User: The target is a bacterial IS5 family transposase.

Target sequence: SVSKRAKSVNVSFKTFTRGEIAHLVIDSTGLKVFGEGEWKVKKHGKERRRIWRKLHLAVDSKTHEIIRADLSLNNVTDSEAFPGLIRQTHRKIRAASADGAYDTRLCHDELRRKKISALIPPRKGAGYWPGEYADRNRAVANQRMTG

Starting nanobody, numbered sequentially: QVQLVESGGGLVQPGGSLRLSCAASGSDFIFIMSGWYRQAPGKQRELVAHIENNGSTNYADSVKGRFTISRDNAKNTVYLQMNSLKPEDTAVYYCNELHVAGRLRPGLRPEVYESWGQGTQVTVSS

Co-folded model of the target and the binder:
């Protein structure tokens, strides 16, 4: 049989939003948002604290498209928000990268279950994990050798 | 850029109801959070209610139980249903929206934009 060829059309805003994602980047950033009274100036000594939130992002590294953006309270950890970003993307993902804050069993379990290659550097001083974490543990060993 | 247009304000008797709308227009943005704020003459602008992209809502104590914020994501429109209106609800009501550009420029932080509407007057008076 003849293999199928994909044909793409490049326009200034065209993305590959419906196809497979080759590489997804996961990150978070802090935001200060207005709560009750946050609009007030501190001229009169009355200052209400802005409420911190986290914006959790999933970005297609090739197209630069933001695939998901989830807002959370500041007490939600990066790891806790990670599975939702992956699940809500609803597209096949080949690989995902994130910083060491995501080097957790929760994140690695989600990626393994979805058959996504994990590109997450181990945390400084990381130990090995028993169980189905061979790829992650290889990264720990490599980090110790190059350290 | 995102532009916000409020509508639905007006004059209403105490105990009455109004529904405010805030339609967002623009392209290539992702909604993060919307809110309604109000400012009475001689007073500072205060939060009335906000809604986040996950559907979570928050209300000022003074309107809790009487006002309901909601969003129609297909129309990019945020609503404030105001029931059991009181004279102290008299103010100019502004909608506010936080959003992020739909694309993240390489090497840069996400661009978060804050937009405000021009306001719609609500007057509760007999």
């Amino acid at each position: 049989s003849v293999s199928k060829r994909a044909k793409s059309v490049n326009v200034s805003f065209k993305t590959f939003t419906r196809g497979e994602i080759a590489h997804l980047v996961i990150d978070s950033t802090g935001l200060k948002v207005f709560g009750e009274g946050e609009w007030k100036v501190k001229k009169h000594g009355k200052e209400r604290r802005r409420i911190w939130r986290k914006l959790h992002l999933a970005v297609d590294s090739k197209t630069h498209e933001i695939i998901r953006a989830d807002l959370s309270l500041n007490n939600v950890t990066d790891s806790e928000a990670f599975p939702g970003l992956i699940r809500q993307t609803h597209r096949k993902i080949r690989a995902a990268s994130a910083d060491g804050a995501y080097d957790t069993r929760l994140c690695h379990d989600e990626l393994r279950r979805k058959k996504i290659s994990a590109l997450i550097p181990p945390r400084k001083g990381a130990g090995y994990w028993p169980g189905e974490y061979a790829d992650r543990n290889r990264a720990v060993a490599n980090q110790r050798m190059t350290g | 850029q995102v532009q916000l247009v409020e509508s639905g304000g007006g004059l209403v008797q105490p105990g009455g109801s109004l529904r405010l709308s805030c339609a967002a227009s623009g392209s290539d943005f992702i909604f993060i959070m919307s809110g309604w704020y109000r400012q009475a003459p001689g007073k500072q602008r205060e939060l009335v209610a906000h809604i986040e992209n996950n559907g979570s809502t928050n209300y000022a104590d003074s309107v809790k139980g009487r006002f309901t914020i909601s969003r129609d994501n297909a129309k990019n429109t945020v609503y404030l249903q105001m029931n059991s209106l009181k004279p102290e609800d008299t103010a100019v009501y502004y909608c506010n929206e936080l959003h992020v550009a739909g694309r993240l420029r390489p090497g840069l932080r996400p661009e978060v934009y804050e937009s405000w509407g021009q306001g719609t007057q609500v007057t509760v008076s007999s």

Reply: All structures and binding outcomes here are computational predictions, and none has been measured.

User: What does L104W do in the binder's CDR3?

Reply: L104 rests against target V59 and I66 and forms a backbone hydrogen bond with target H64. The swap is predicted to be tolerated, with no gain, so the start remains the running best. Tryptophan keeps those contacts, suggesting room for a larger hydrophobic group.

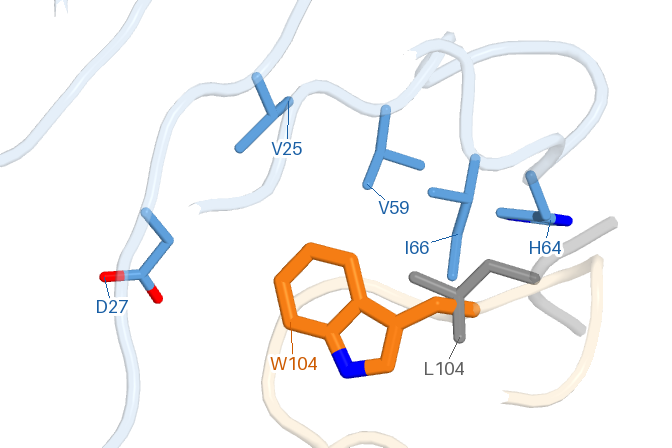
L104W near target V59, H64 and I66, with the old side chain gray, the new one orange and target residues blue. Each close-up shows one of several predicted models, with close polar atoms joined by dashes; the discussion ignores those that don't recur across predictions.

User: And N53L, in CDR2?

Reply: N53 hydrogen-bonds to the backbone of target A69. The swap is predicted to boost binding greatly and becomes the running best. Leucine lies against target A69 and D70, and the binder resettles, bringing its D28 to target F16. Nonpolar contact probably suits this strand better than an amide that must shed water to bind.

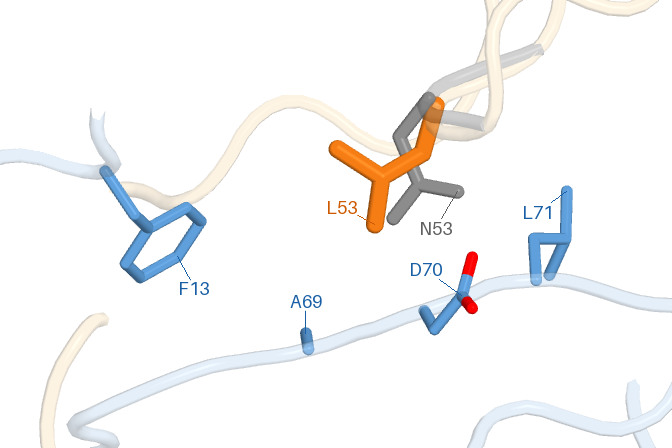
N53L beside target A69, D70 and L71.

User: What about F31Y+L53N?

Reply: Binder F31, in CDR1, makes no consistent contact, while L53 covers target A69 and D70. The pair underperforms badly in silico. Y31 finds no partner either, and N53 regains its bond to A69. Undoing the previous gain likely explains much of the drop, though the tyrosine's share is unknown.

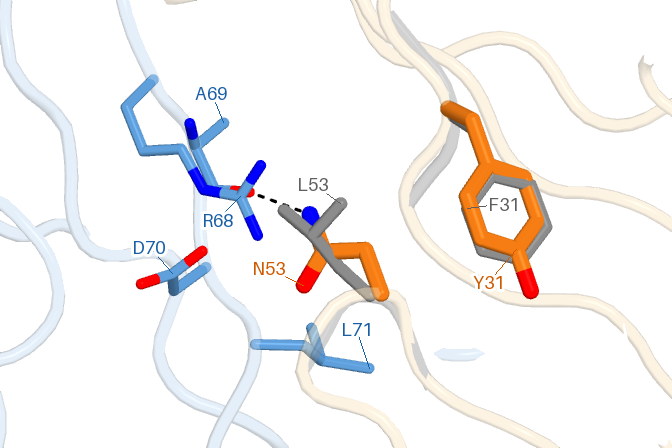
F31Y+L53N with target R68, A69, D70 and L71.

User: How does L104G fare?

Reply: In the running best, L104 touches target I66 and bonds to the backbone of target H64. Glycine is predicted to diminish binding. The backbone bond survives but the I66 contact goes, so the side chain seems to matter, perhaps also by steadying the loop.

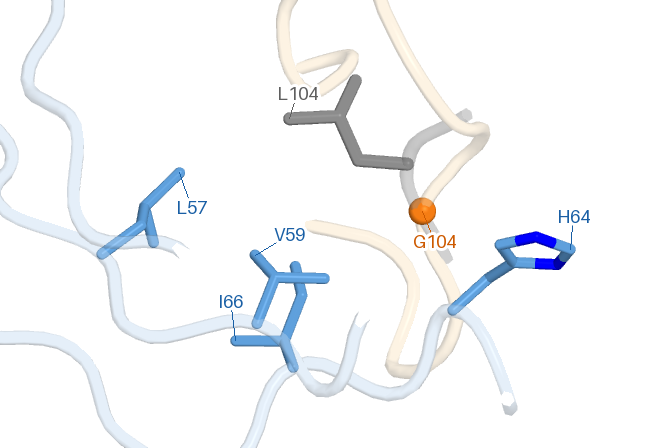
L104G near target V59, H64 and I66.

User: What happens with E52R+A101P+R103K?

Reply: Binder E52 forms a salt bridge with target R53 and touches L71. In CDR3, A101 grazes target I66, and R103 contacts target H64 and bonds to the backbone of T63. The combination is predicted to destabilize the complex severely. No reliable binding arrangement emerges, so the new contacts are unknown. Arginine facing target R53 could be repulsive, but no swap can be singled out.

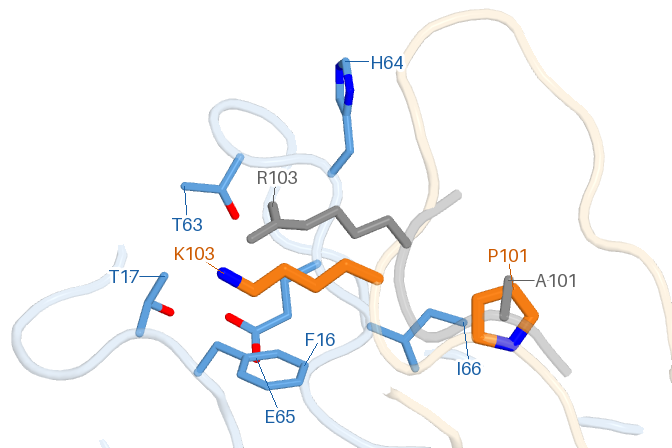
A101P and R103K laid onto the earlier pose, near target T63, H64, E65 and I66.

User: And G102P+R103L+P106R, all in CDR3?

Reply: G102 shares a backbone hydrogen bond with target I66, R103 engages target T63 and H64, and P106 also touches H64. Predicted binding is about unchanged, and the running best stands. P102 keeps the bond and reaches target F16, L103 meets target E65, and R106 has no lasting partner. Binder L108 gains target V25, D27 and V59, possibly offsetting the losses.

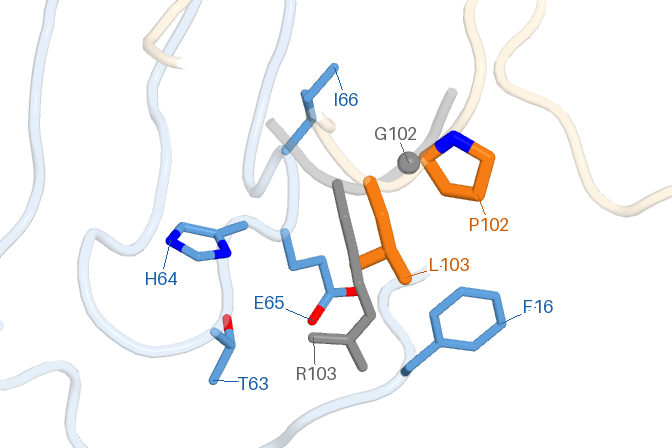
G102P and R103L near target F16, T63, H64, E65 and I66.

User: What does I30W+L53Q+A101L do?

Reply: Binder I30, in CDR1, sits against target F13 and I66, L53 against target A69 and D70, and A101 at the edge of I66. This variant is predicted to bind far worse. W30 leaves F13 to lie along target I66 through A69, Q53 bonds to the backbone of target A69 and L71, and L101 still only brushes I66. A polar residue at 53 again accompanies a drop, although the bulky tryptophan could also contribute.

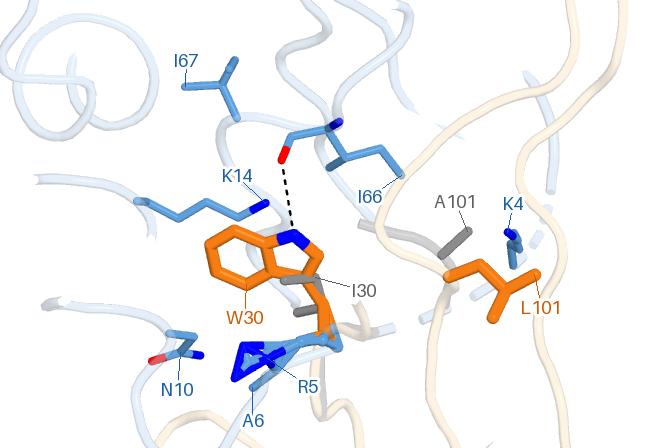
I30W and A101L with target residues including K14, I66 and I67.

User: What about G102P alone?

Reply: G102 supplies the backbone bond to target I66. Proline is predicted to be neutral and is not carried forward. It retains that bond and touches target F16 while binder D28 loses F16, which may be an even trade.

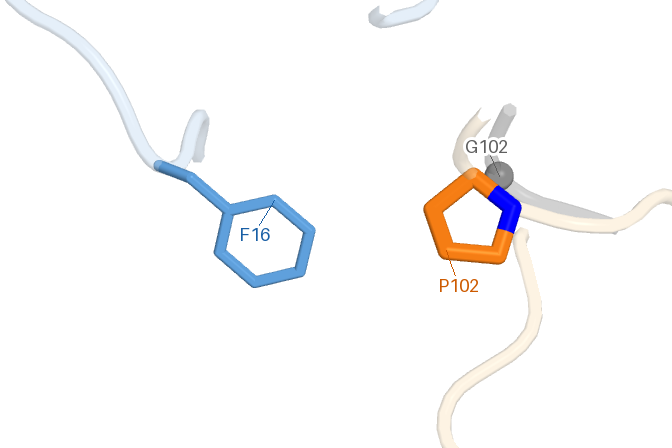
G102P beside target F16.

User: And D28I, in CDR1?

Reply: D28 leans on target F16. The swap performs about the same in silico, leaving the running best in place. Isoleucine also touches F16, so this contact apparently does not require a charge.

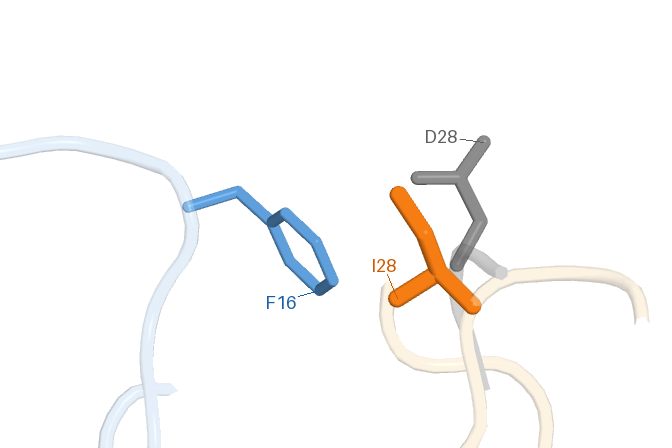
D28I beside target F16.

User: How about D28Y+I32Y+L104M?

Reply: Binder D28 touches target F16, I32 in CDR1 nestles against target L55 and L71, and L104 holds target H64 and I66. Together the swaps are predicted to be highly damaging. The nanobody docks differently: Y28 moves to target V25, D27, A98 and D99, M104 moves to target V11, F13, L55 and L57, and Y32 loses steady contact. Tyrosine may not fit where I32 sat, but its effect is not isolated.

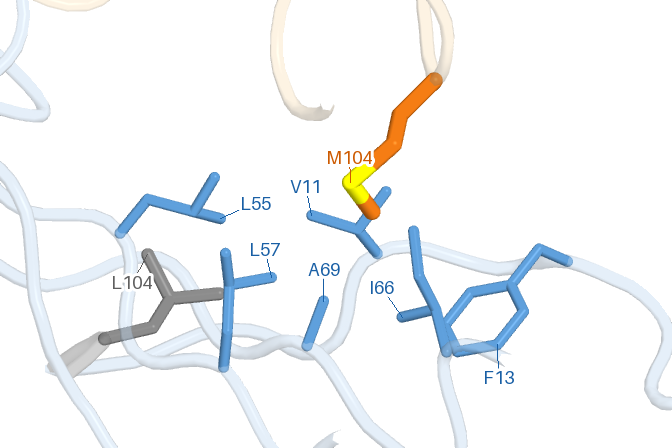
L104M with target V11, F13, L55 and L57, the old binder laid onto the new pose.

User: What does P106D do?

Reply: Binder P106 touches target H64. The swap is predicted to leave binding much as it was and is not kept. Aspartate settles on nothing, suggesting that the proline's contact adds little in this design.

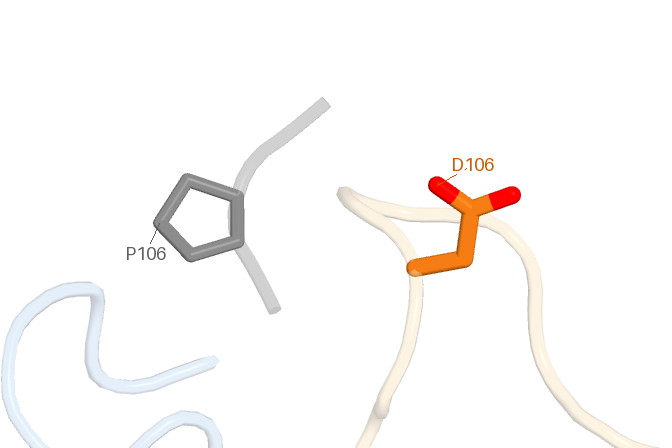
P106D, with no target residue close enough to draw.

User: And L104N?

Reply: L104 provides the I66 contact and the H64 backbone bond on the target. Asparagine is predicted to diminish binding sharply. It only skims H64, and neighboring binder R103 loses target T63 and H64. A polar amide probably suits this hydrophobic patch poorly and unseats the loop.

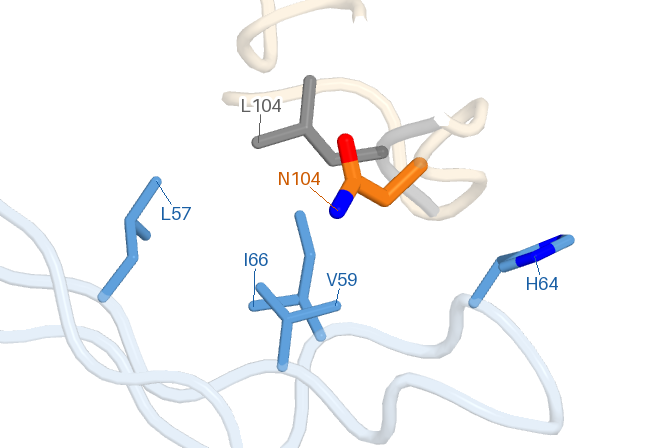
L104N near target L57, V59, H64 and I66.

User: What comes of D28E+L104Y+P106L?

Reply: Binder D28 contacts target F16, L104 contacts target H64 and I66, and P106 contacts H64. The trio outperforms the running best in silico and replaces it. E28 stays on F16, and L106 touches target D27. Y104 keeps leucine's contacts, adds target L57 and V59, and hydrogen-bonds to D27. A hydrophobic ring with a polar tip plausibly suits this patch, though the credit cannot be divided among the swaps.

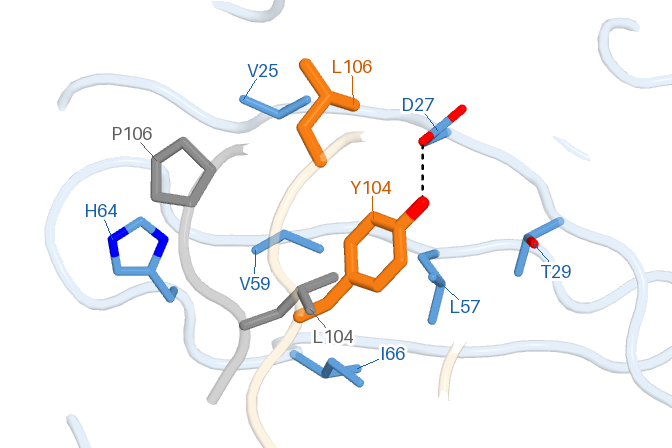
L104Y and P106L near target D27, L57, V59, H64 and I66.

User: What about Y104V+L106P?

Reply: Binder Y104 spans target D27, L57, V59, H64 and I66, and L106 touches D27. The pair is predicted to bind better and becomes the running best, retaining E28 and L53. V104 keeps V59, I66 and the H64 backbone bond, while P106 fits against target V25, S61 and H64. Binder N96 and R109 gain hydrogen bonds to target R48 and T29, respectively. Compact valine and rigid proline may together seat the loop better, even without the D27 bond.

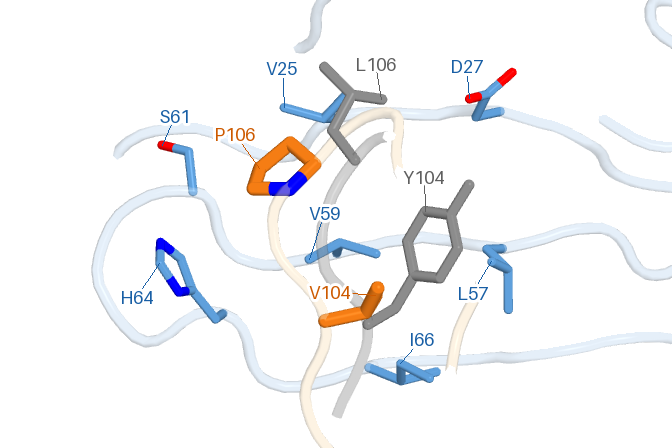
Y104V+L106P near target V25, V59, S61, H64 and I66.

User: And P106R?

Reply: Binder P106 now rests on target V25, S61 and H64. Arginine underperforms in silico and is dropped. It finds no stable partner, and although binder L108 gains contacts, binder I32, M33 and Y37 each lose some. Earlier designs tolerated losing this proline, so it probably matters more once it is seated against V25 and S61.

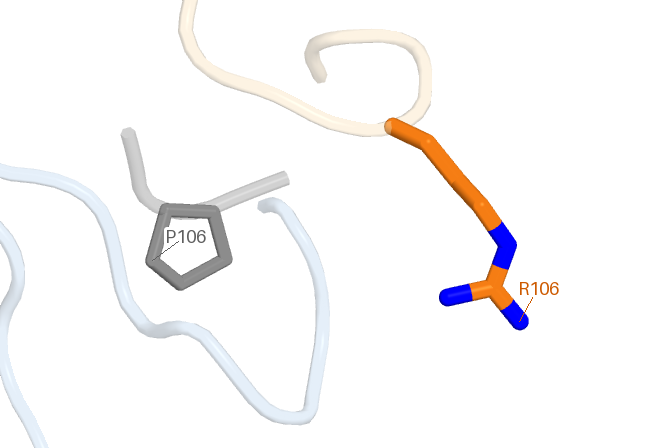
P106R, with no target residue close enough to draw.

User: Which design is best overall?

Reply: The one carrying D28E+N53L+L104V, which is predicted to bind far better than the start: QVQLVESGGGLVQPGGSLRLSCAASGSEFIFIMSGWYRQAPGKQRELVAHIELNGSTNYADSVKGRFTISRDNAKNTVYLQMNSLKPEDTAVYYCNELHVAGRVRPGLRPEVYESWGQGTQVTVSS

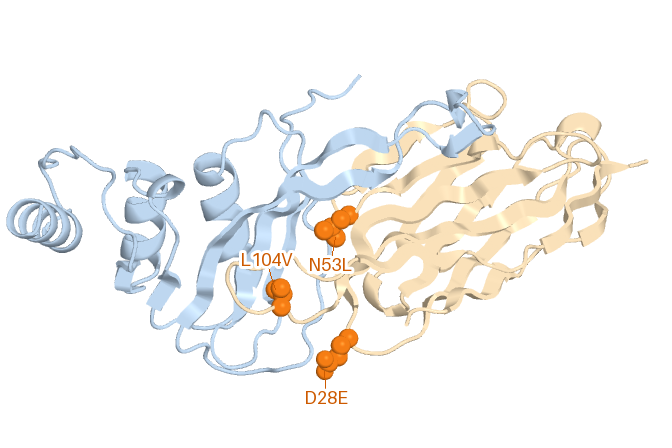
The final complex, with the target pale blue, the binder pale orange and side chains that differ from the start as orange spheres.

User: What does this target want from a binder?

Reply: The predictions favor leucine at binder position 53, against target A69, D70 and L71, the clearest gain from a single swap. At binder 104 they favor a hydrophobic side chain on target V59 and I66, with the backbone bonded to H64. Valine appears in the best design, alongside P106, but larger rings also fit.

The modelled interface also rests on binder I30 against target F13 and I66, binder I32 against target L31, L55 and L71, and the backbone bond from binder 102 to target I66. Binder E52 and E114 form salt bridges with target R53 and R48. These contacts look worth preserving, though their individual value is untested. Binder 28 appears permissive, accepting acidic or aliphatic residues beside target F16.

The predictions disfavor asparagine at binder 53, glycine or asparagine at 104, and arginine at 106 in the best design. Bulky aromatics at 30 or 32, glutamine at 53 and a positive charge at 52 are also suspect, but only on the evidence of combined swaps.